# Substitutions in an antibody Fv against a Pseudomonas copper chaperone

The target is a copper chaperone from Pseudomonas, or possibly one domain of it: MHVIKVIGMSCAHCVSAIEAAVLKVDNRARVEVDLQAGEVRIDSAEVAAPFRAAIEQAGYTVGD

The starting antibody Fv is: VH: QVQLVQSGAEVKKPGSSVKVSCKASGGTFRDYAYHWVRQAPGQGLEWMGIILAISLKTYYNQRFKGRVTITADESTSTAYMELSSLRSEDTAVYYCARDATPFSPNNYILVWGQGTLVTVSS VL: DIVMTQTPLSLSVTPGQPASISCRSSQSLVNNQGYNLLHWYLQKPGQSPQLLIYEASKRASGVPDRFSGSGSGTDFTLKISRVEAEDVGVYYCMQTLQNPETFGQGTKLEIK

The two are predicted to dock like this:
Amino acid sequence: MHVIKVIGMSCAHCVSAIEAAVLKVDNRARVEVDLQAGEVRIDSAEVAAPFRAAIEQAGYTVGD
Amino acid sequence: QVQLVQSGAEVKKPGSSVKVSCKASGGTFRDYAYHWVRQAPGQGLEWMGIILAISLKTYYNQRFKGRVTITADESTSTAYMELSSLRSEDTAVYYCARDATPFSPNNYILVWGQGTLVTVSS
Amino acid sequence: DIVMTQTPLSLSVTPGQPASISCRSSQSLVNNQGYNLLHWYLQKPGQSPQLLIYEASKRASGVPDRFSGSGSGTDFTLKISRVEAEDVGVYYCMQTLQNPETFGQGTKLEIK
């Protein structure tokens, strides 16, 4: 389970973009986007780094 | 060419529910998000909510949260909006609409259905 | 909620003359990539809305070049360089930065 802080998520379009970015890294991942907390939660066997990179490439700032 | 074809006009009594369908043709249904927008007679446009067809997650305008349910069925390429506990103020044309681009954070509505008139009267 | 305020609410224009519609938002519409998530729609009488301008200034496919959009942040303008009879209808600005997505109250364009 990865919990990634993400800045700049304010709408459903953000959720859609992040879901697509996560599933491109691991198409079996479960992804939950919490707009209020500014968090993306990913259940995957892959390590966190490629998910963080994919979210950044989708145009979001990834925090600690 | 993308088209959104909605179900026909409905006349409803206060306290009942209505379910409007929106069949999409053209493009891959699950790649897009679908909006519902309404317009009361002589009034402006009011956003009701959105469904992300890839995950079936929904986001609602809070003013409708307790009464509106948006769903989708990929096998028929159809989105639905159900509005419950109808009041006379719910008399409006209800539009479905689709986003321009798959999975874009910078999306906007591009394609609109023809609208469905729902009249609520006793 | 982001409030979108259009001025004027009604316009009466002689054919061939320019028209200008303002849209102001209660907060900036610039996303983290620098895009202005402000869009313009026209609803002709008896029709569904249709996209004119997206991302403040980009014309949708098939929209004549007499339509232009400008502005950034909180202040946006739609201009029609020469109004034609087919331009009659209600113009709406819309923001897609934040849920709920919101429209301006509309500007009715008439020919005099």
């Amino acid at each position: 389970m990865h919990v990634i802080k993400v800045i700049g998520m304010s709408c459903a379009h953000c959720v859609s973009a992040i879901e697509a970015a996560v599933l491109k890294v691991d198409n079996r991942a479960r992804v939950e986007v919490d707009l209020q907390a500014g968090e993306v939660r990913i259940d995957s066997a892959e390590v966190a780094a490629p998910f963080r990179a994919a979210i950044e490439q989708a145009g979001y700032t990834v925090g600690d | 060419q993308v088209q959104l074809v909605q179900s026909g006009a409905e006349v409803k009594k206060p306290g009942s529910s209505v379910k409007v369908s929106c069949k999409a043709s053209g493009g891959t249904f699950r790649d897009y998000a679908y909006h519902w927008v309404r317009q009361a007679p002589g009034q402006g446009l009011e956003w009701m909510g959105i469904i992300l067809a890839i995950s079936l997650k929904t986001y609602y305008n809070q003013r409708f949260k307790g009464r509106v349910t948006i769903t989708a069925d990929e096998s028929t390429s159809t989105a639905y909006m159900e509005l419950s506990s109808l009041r006379s103020e719910d008399t409006a044309v209800y539009y479905c609409a689709r986003d321009a681009t798959p999975f874009s954070p910078n999306n906007y509505i591009l394609v609109w259905g023809q609208g469905t008139l729902v009249t609520v009267s006793s | 909620d982001i409030v979108m305020t259009q001025t004027p609410l009604s316009l009466s224009v002689t054919p061939g003359q320019p028209a200008s519609i303002s849209c102001r938002s209660s907060q900036s519409l610039v996303n983290n990539q620098g895009y202005n998530l402000l869009h313009w729609y026209l609803q002709k009488p008896g029709q569904s809305p249709q996209l004119l301008i997206y991302e403040a200034s980009k014309r949708a496919s098939g929209v004549p070049d007499r339509f232009s959009g400008s502005g950034s942040g909180t202040d946006f303008t739609l201009k029609i360089s020469r109004v034609e009879a087919e331009d009659v209808g209600v113009y709406y600005c819309m923001q897609t930065l934040q849920n709920p997505e919101t429209f301006g109250q509309g500007t009715k364009l008439e020919i005099k």

The site centers on a target helix that begins at Ala12, together with the preceding Ser10 and Cys11 and a loop around Gly59. Initially, CDR-H2 lies against Ala12, Val15, Ser16 and Glu19, while CDR-H3 and CDR-L3 meet at His13.

Binder residues are marked VH or VL, and unmarked residues are the target's. Numbering is sequential along each chain. All structures and outcomes here are computed predictions, and real binding may differ.

## Candidate 1: VH L52S and Y59F, VL N32I and N99L

VH Leu52 and VH Tyr59 both cover Ala12 and Val15, and reach Ser16 and Leu35 respectively. VL Asn32 hydrogen-bonds to the Gly59 backbone, while VL Asn99 touches Cys11 and bonds backbone to backbone with Ser10. Replacing all four is predicted to impair binding. No reliable complex emerges, so lost nonpolar contact or hydrogen bonding is only a possible cause.

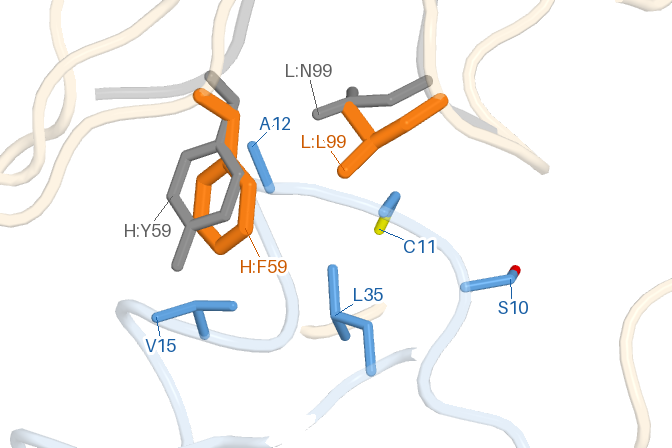
VH Y59F and VL N99L are shown with old side chains in gray, new ones in orange, and target Ser10, Cys11, Ala12, Val15 and Leu35 in blue. The close-ups each come from a single predicted structure, whose polar contacts are dashed; only those that persist from model to model count as bonds in the text.

## Candidate 2: VH Y34F, VL N99D

VH Tyr34 in CDR-H1 has no consistent target contact, whereas VL Asn99 in CDR-L3 meets Ser10 and Cys11. Predicted binding is essentially unchanged. VH Phe34 also stays out of contact. VL Asp99 keeps Cys11 and bonds to the Ala12 backbone instead of Ser10, perhaps an even trade.

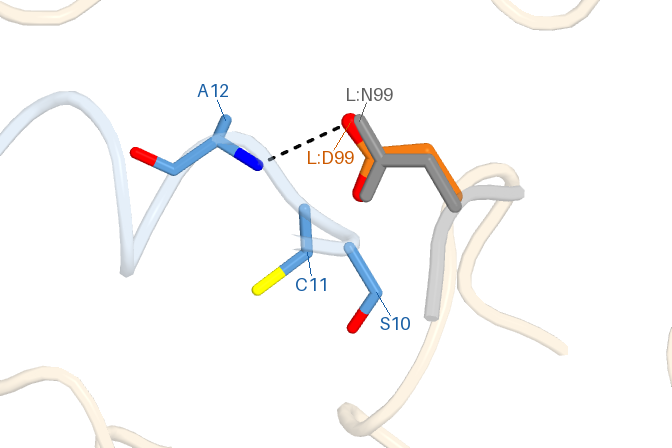
VL N99D is shown beside target Ser10, Cys11 and Ala12.

## Candidate 3: VL N99D

Here only VL Asn99, next to Ser10 and Cys11, changes from amide to acid. The candidate ranks level with the starting design, which remains the current lead. Aspartate keeps both contacts and adds a hydrogen bond to the Ala12 backbone, so an extra bond need not bring a predicted gain.

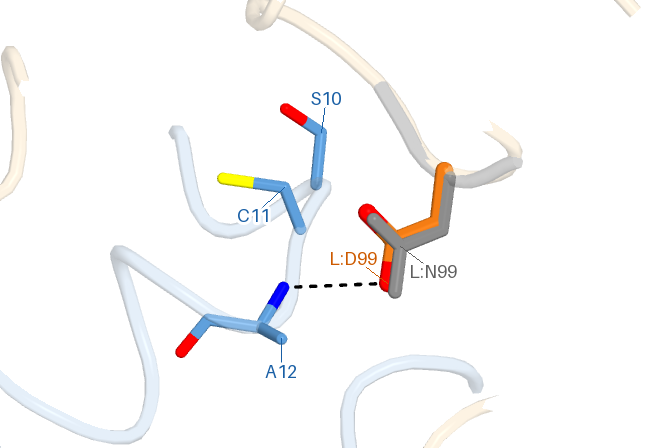
Target Ser10, Cys11 and Ala12 appear with VL N99D.

## Candidate 4: VH I50Q

VH Ile50 in CDR-H2 rests against Ala12. With glutamine there, predicted binding is reduced. The Fv's placement becomes uncertain, but a polar amide is plausibly a poor partner for alanine's methyl group.

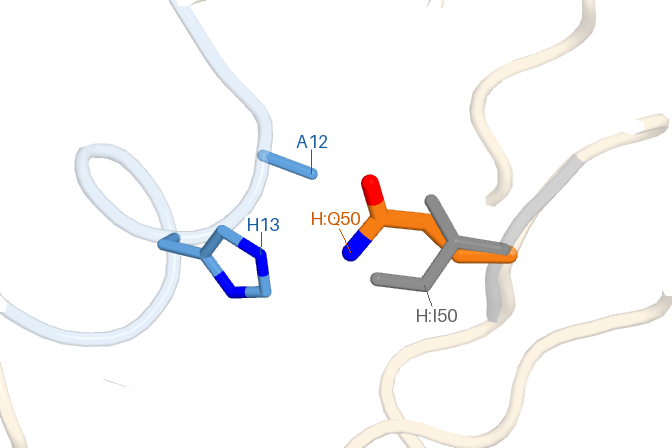
VH I50Q is overlaid on the earlier design's pose, near target Ala12 and His13.

## Candidate 5: VH A33D

Aspartate replaces VH Ala33, a CDR-H1 residue with no persistent target contact. This is predicted to improve binding, and the candidate becomes the current lead. VH Asp33 hydrogen-bonds to His13 and Ser16, and VH Ile54 now settles against Ser16, Glu19 and Ala20. The short carboxylate probably helps by bridging polar side chains one helical turn apart, which alanine cannot do.

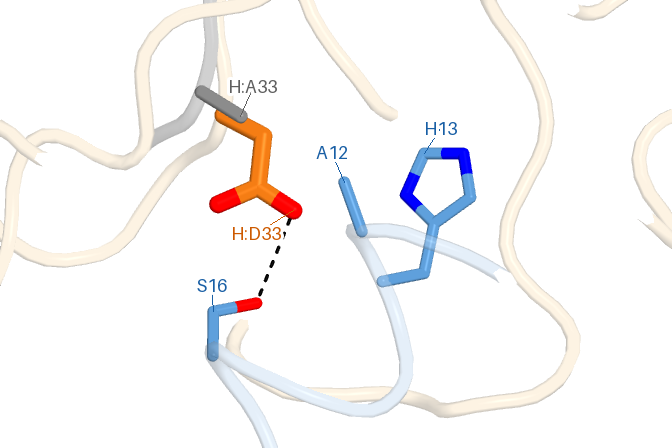
VH A33D is shown with target Ala12, His13 and Ser16.

## Candidate 6: VL E101S

VL Glu101 in CDR-L3, which hydrogen-bonds to His13, becomes serine. The candidate ranks far lower and yields no dependable structure of the complex. Serine is uncharged and probably too short to reach the histidine.

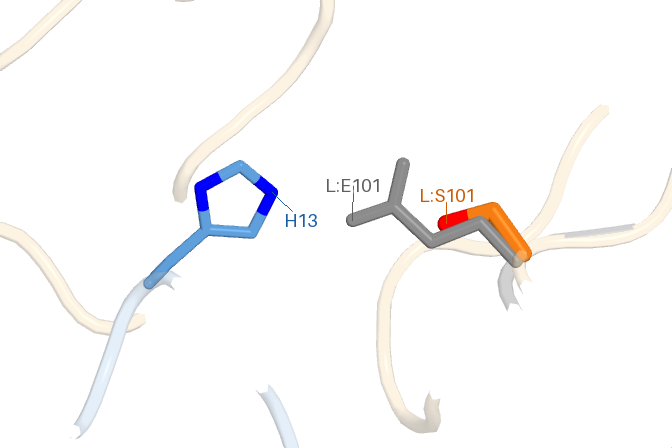
VL E101S is overlaid on the earlier design's pose, beside target His13.

## Candidate 7: VL E101N

Asparagine now replaces VL Glu101, the same partner of His13. Predicted binding is reduced. The new residue does not hold the target, and VH Lys57 loses its links to Glu19 and Val31, although VL Gln33 gains a bond to Gly59. Together with the serine result, this suggests that glutamate's reach, charge or both matter.

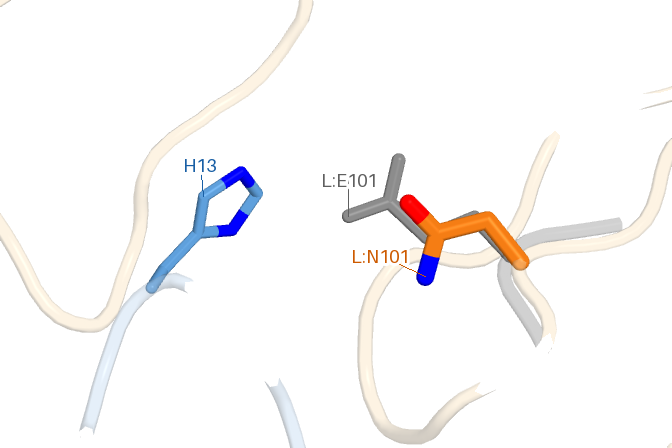
VL E101N is shown with target His13.

## Candidate 8: VH D33H, S104F and N107R, VL E101T

These positions surround His13. VH Asp33 and VL Glu101 hydrogen-bond to it, the former also to Ser16. VH Asn107 leans on it, and VH Ser104 grazes it and Ala17. The combination is predicted to impair binding severely. The complex is too uncertain to interpret, though removing acids and adding arginine near the histidine is a plausible cause.

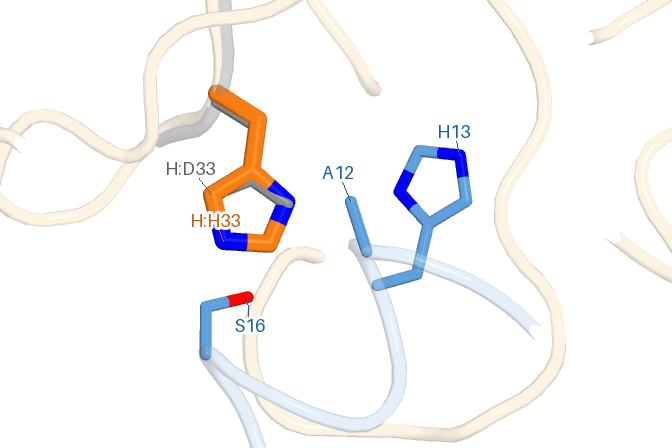
VH D33H is overlaid on the earlier design's pose, with target Ala12, His13 and Ser16.

## Candidate 9: VH H35T and N107L

VH His35 in CDR-H1 only brushes His13, while VH Asn107 in CDR-H3 sits against it. With threonine and leucine, the design ranks lower. Each keeps its predecessor's contact, and elsewhere contacts are both gained and lost, leaving no clear explanation.

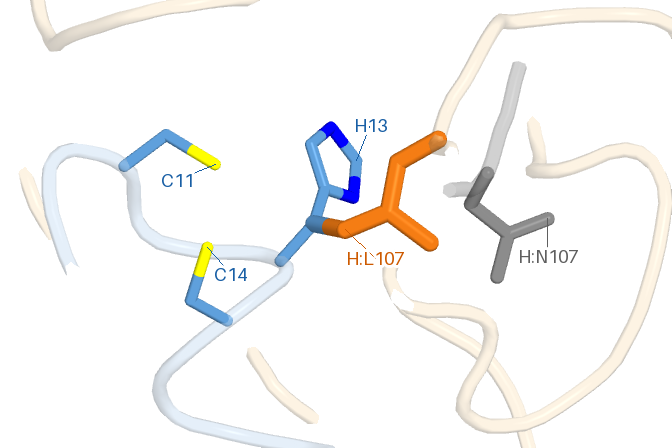
VH N107L is shown near target Cys11, His13 and Cys14.

## Candidate 10: VH S55Y, VL T96M

Larger residues replace VH Ser55, which hydrogen-bonds to Glu19, and VL Thr96, which skims Cys11 and His13. Predicted binding is greatly reduced, and the Fv finds no well-defined position. Either side chain could crowd the interface, and tyrosine may forfeit the Glu19 bond.

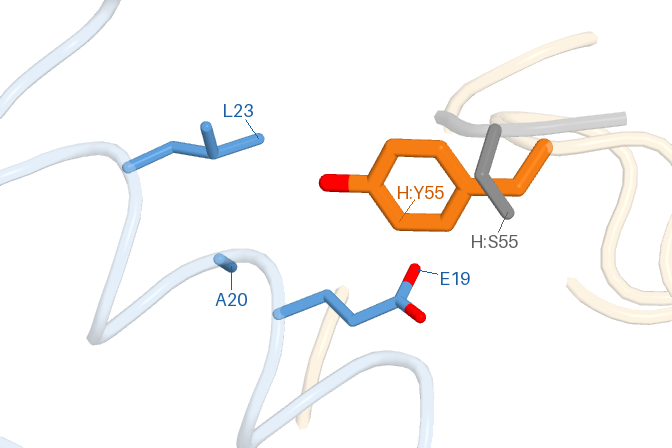
VH S55Y is shown with target Glu19, Ala20 and Leu23.

## Candidate 11: VH H35S, VL N99D

Serine replaces VH His35, at the fringe of His13, and aspartate replaces VL Asn99 beside Ser10 and Cys11. The pair ranks higher, and both join VH A33D in the current lead.

VL Asp99 again adds the Ala12 backbone bond. VH Ser35 makes no lasting target contact, but VH Asp33 now fits closely against His13. Since VL N99D alone was neutral earlier, the serine probably contributes, perhaps by giving VH Asp33 room, but it is not tested alone.

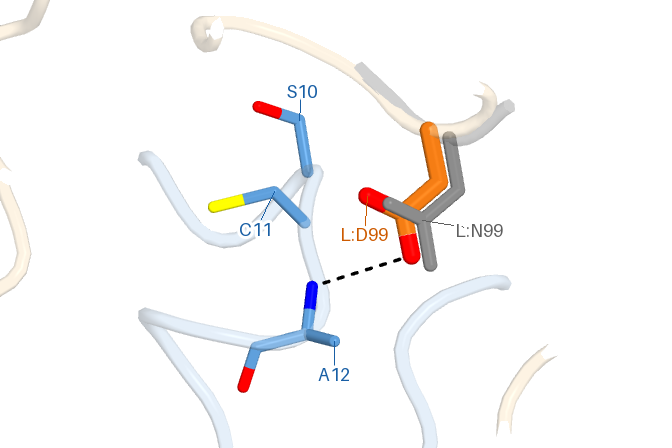
VL N99D appears alongside target Ser10, Cys11 and Ala12.

## Candidate 12: VH L52M

VH Leu52 in CDR-H2 spans Ala12, Val15 and Ser16. Changing it to methionine is predicted to impair binding sharply. Methionine keeps Val15 and Ser16 but leaves Ala12, and VH Asp33 loses its hold on His13. Leucine's branched shape seems to seat the helix in a way that hydrophobicity alone does not.

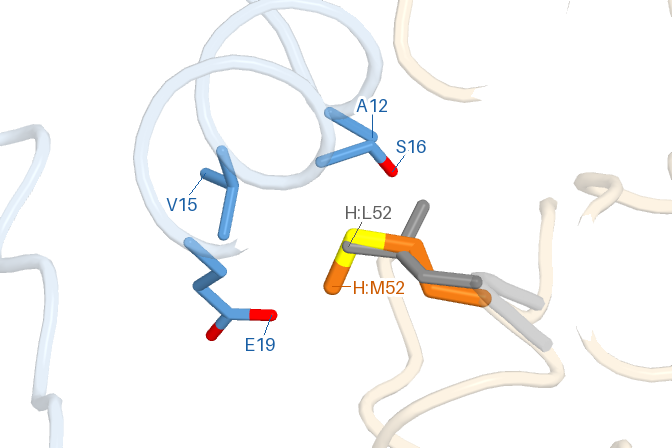
VH L52M is shown with target Ala12, Val15, Ser16 and Glu19.

## Candidate 13: VH D99T, A100G, P105Q and L110G

Within CDR-H3, VH Asp99 hydrogen-bonds to His13 and VH Pro105 touches Tyr60, while VH Ala100 and VH Leu110 have no regular target partner. Predicted binding is improved, and all four substitutions enter the current lead.

VH Gln105 keeps Tyr60 and bonds to the Gly59 backbone, and VL Asn32 switches its bond from Ile7 to Gly59. VH Thr99 only grazes His13, and the glycines stay out of contact. Better anchoring of the Gly59 loop may outweigh the lost histidine bond, but no single substitution can take the credit.

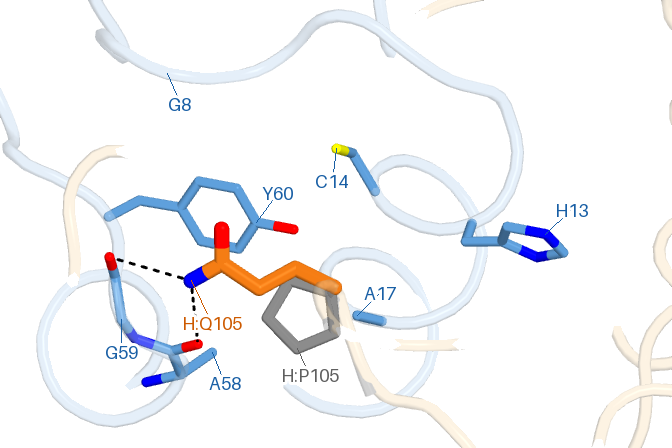
VH P105Q is shown among target residues including Cys14, Ala17, Gly59 and Tyr60.

## Candidate 14: VH D33E

VH Asp33, bonded to His13 and Ser16, is lengthened by one methylene. The candidate ranks lower. Glutamate keeps both bonds, but VH Ile50 loses Ala12, and VH Ile54 and VH Phe103 lose Ser16. The longer acid may push the helix away from these neighbors.

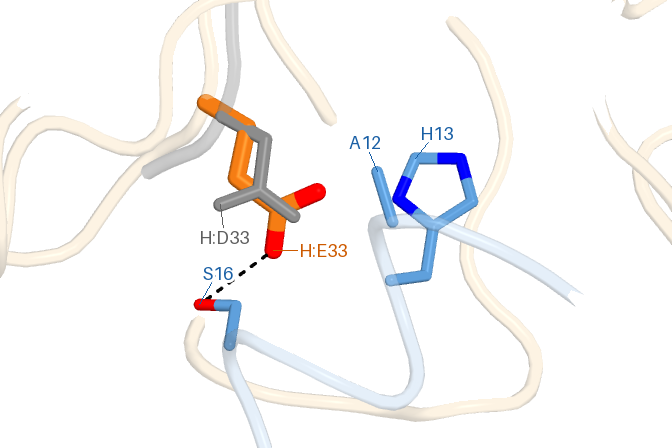
VH D33E is shown with target Ala12, His13 and Ser16.

## Candidate 15: VL D99L

Leucine replaces VL Asp99, which touches Cys11 and bonds to the Ser10 and Ala12 backbones. Predicted binding is about the same, so the current lead keeps aspartate. Leucine retains Ser10 and Cys11 and meets Ala12 through nonpolar contact, suggesting a tolerant position. VH Lys57 loses its salt bridges to Glu19 and Glu32 without evident net cost.

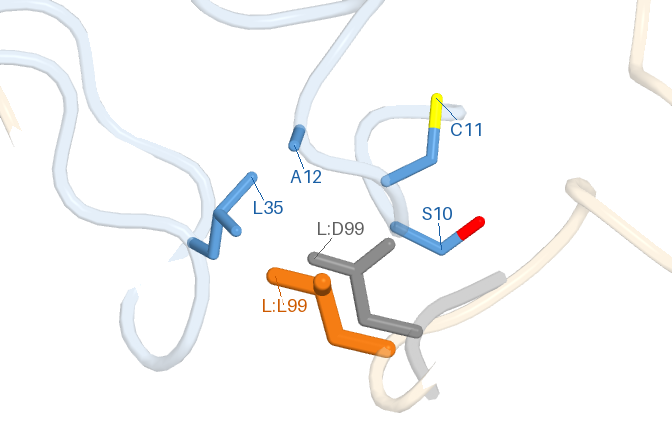
VL D99L is shown with target Ser10, Cys11, Ala12 and Leu35.

## Candidate 16: VH I50D

VH Ile50, still against Ala12, becomes aspartate. Predicted binding is greatly reduced. The acid makes only glancing contact with Ala12 and His13. As with glutamine, a polar group probably serves this spot poorly, and burying a charge may add to the cost.

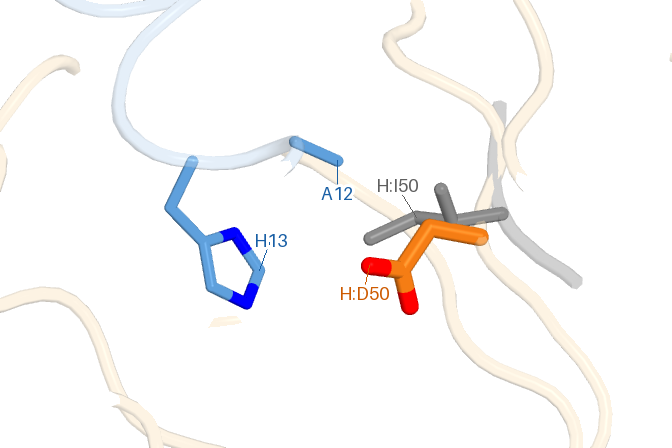
VH I50D is shown near target Ala12 and His13.

## The resulting design

Candidate 13 is the best overall and ranks far above the start in predicted binding. It carries VH A33D, H35S, D99T, A100G, P105Q and L110G, plus VL N99D.

Its sequence is: VH: QVQLVQSGAEVKKPGSSVKVSCKASGGTFRDYDYSWVRQAPGQGLEWMGIILAISLKTYYNQRFKGRVTITADESTSTAYMELSSLRSEDTAVYYCARTGTPFSQNNYIGVWGQGTLVTVSS VL: DIVMTQTPLSLSVTPGQPASISCRSSQSLVNNQGYNLLHWYLQKPGQSPQLLIYEASKRASGVPDRFSGSGSGTDFTLKISRVEAEDVGVYYCMQTLQDPETFGQGTKLEIK

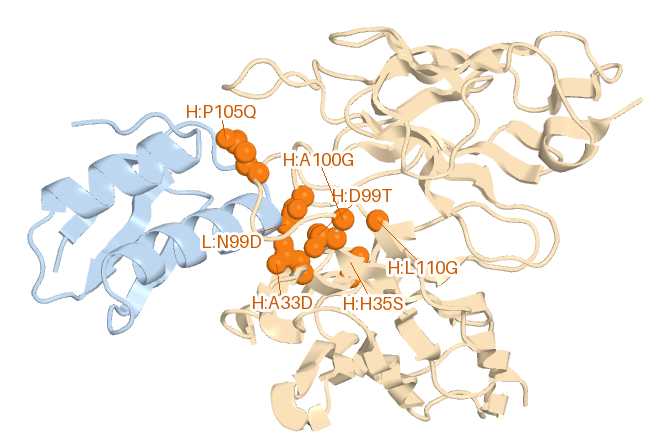
The final complex shows the target in pale blue, the binder in pale orange, and side chains that differ from the start as orange spheres.

## What this target wants from a binder

The predictions favor acids of the right length around His13: aspartate at VH 33, which also reaches Ser16, and glutamate at VL 101. Beside them, they favor branched nonpolar side chains, with VH Ile50 on Ala12 and VH Leu52 across Ala12, Val15 and Ser16.

The best model also places VH Ile54, VH Tyr59 and VH Phe103 along the helix, VH Ser55 at Glu19, and the amides of VH Gln105 and VL Asn32 at the Gly59 backbone, though none is tested alone. VL 99 accepts asparagine, aspartate or leucine.

The predictions argue against polar residues at VH 50, methionine at VH 52, a longer acid at VH 33, and short neutral residues at VL 101.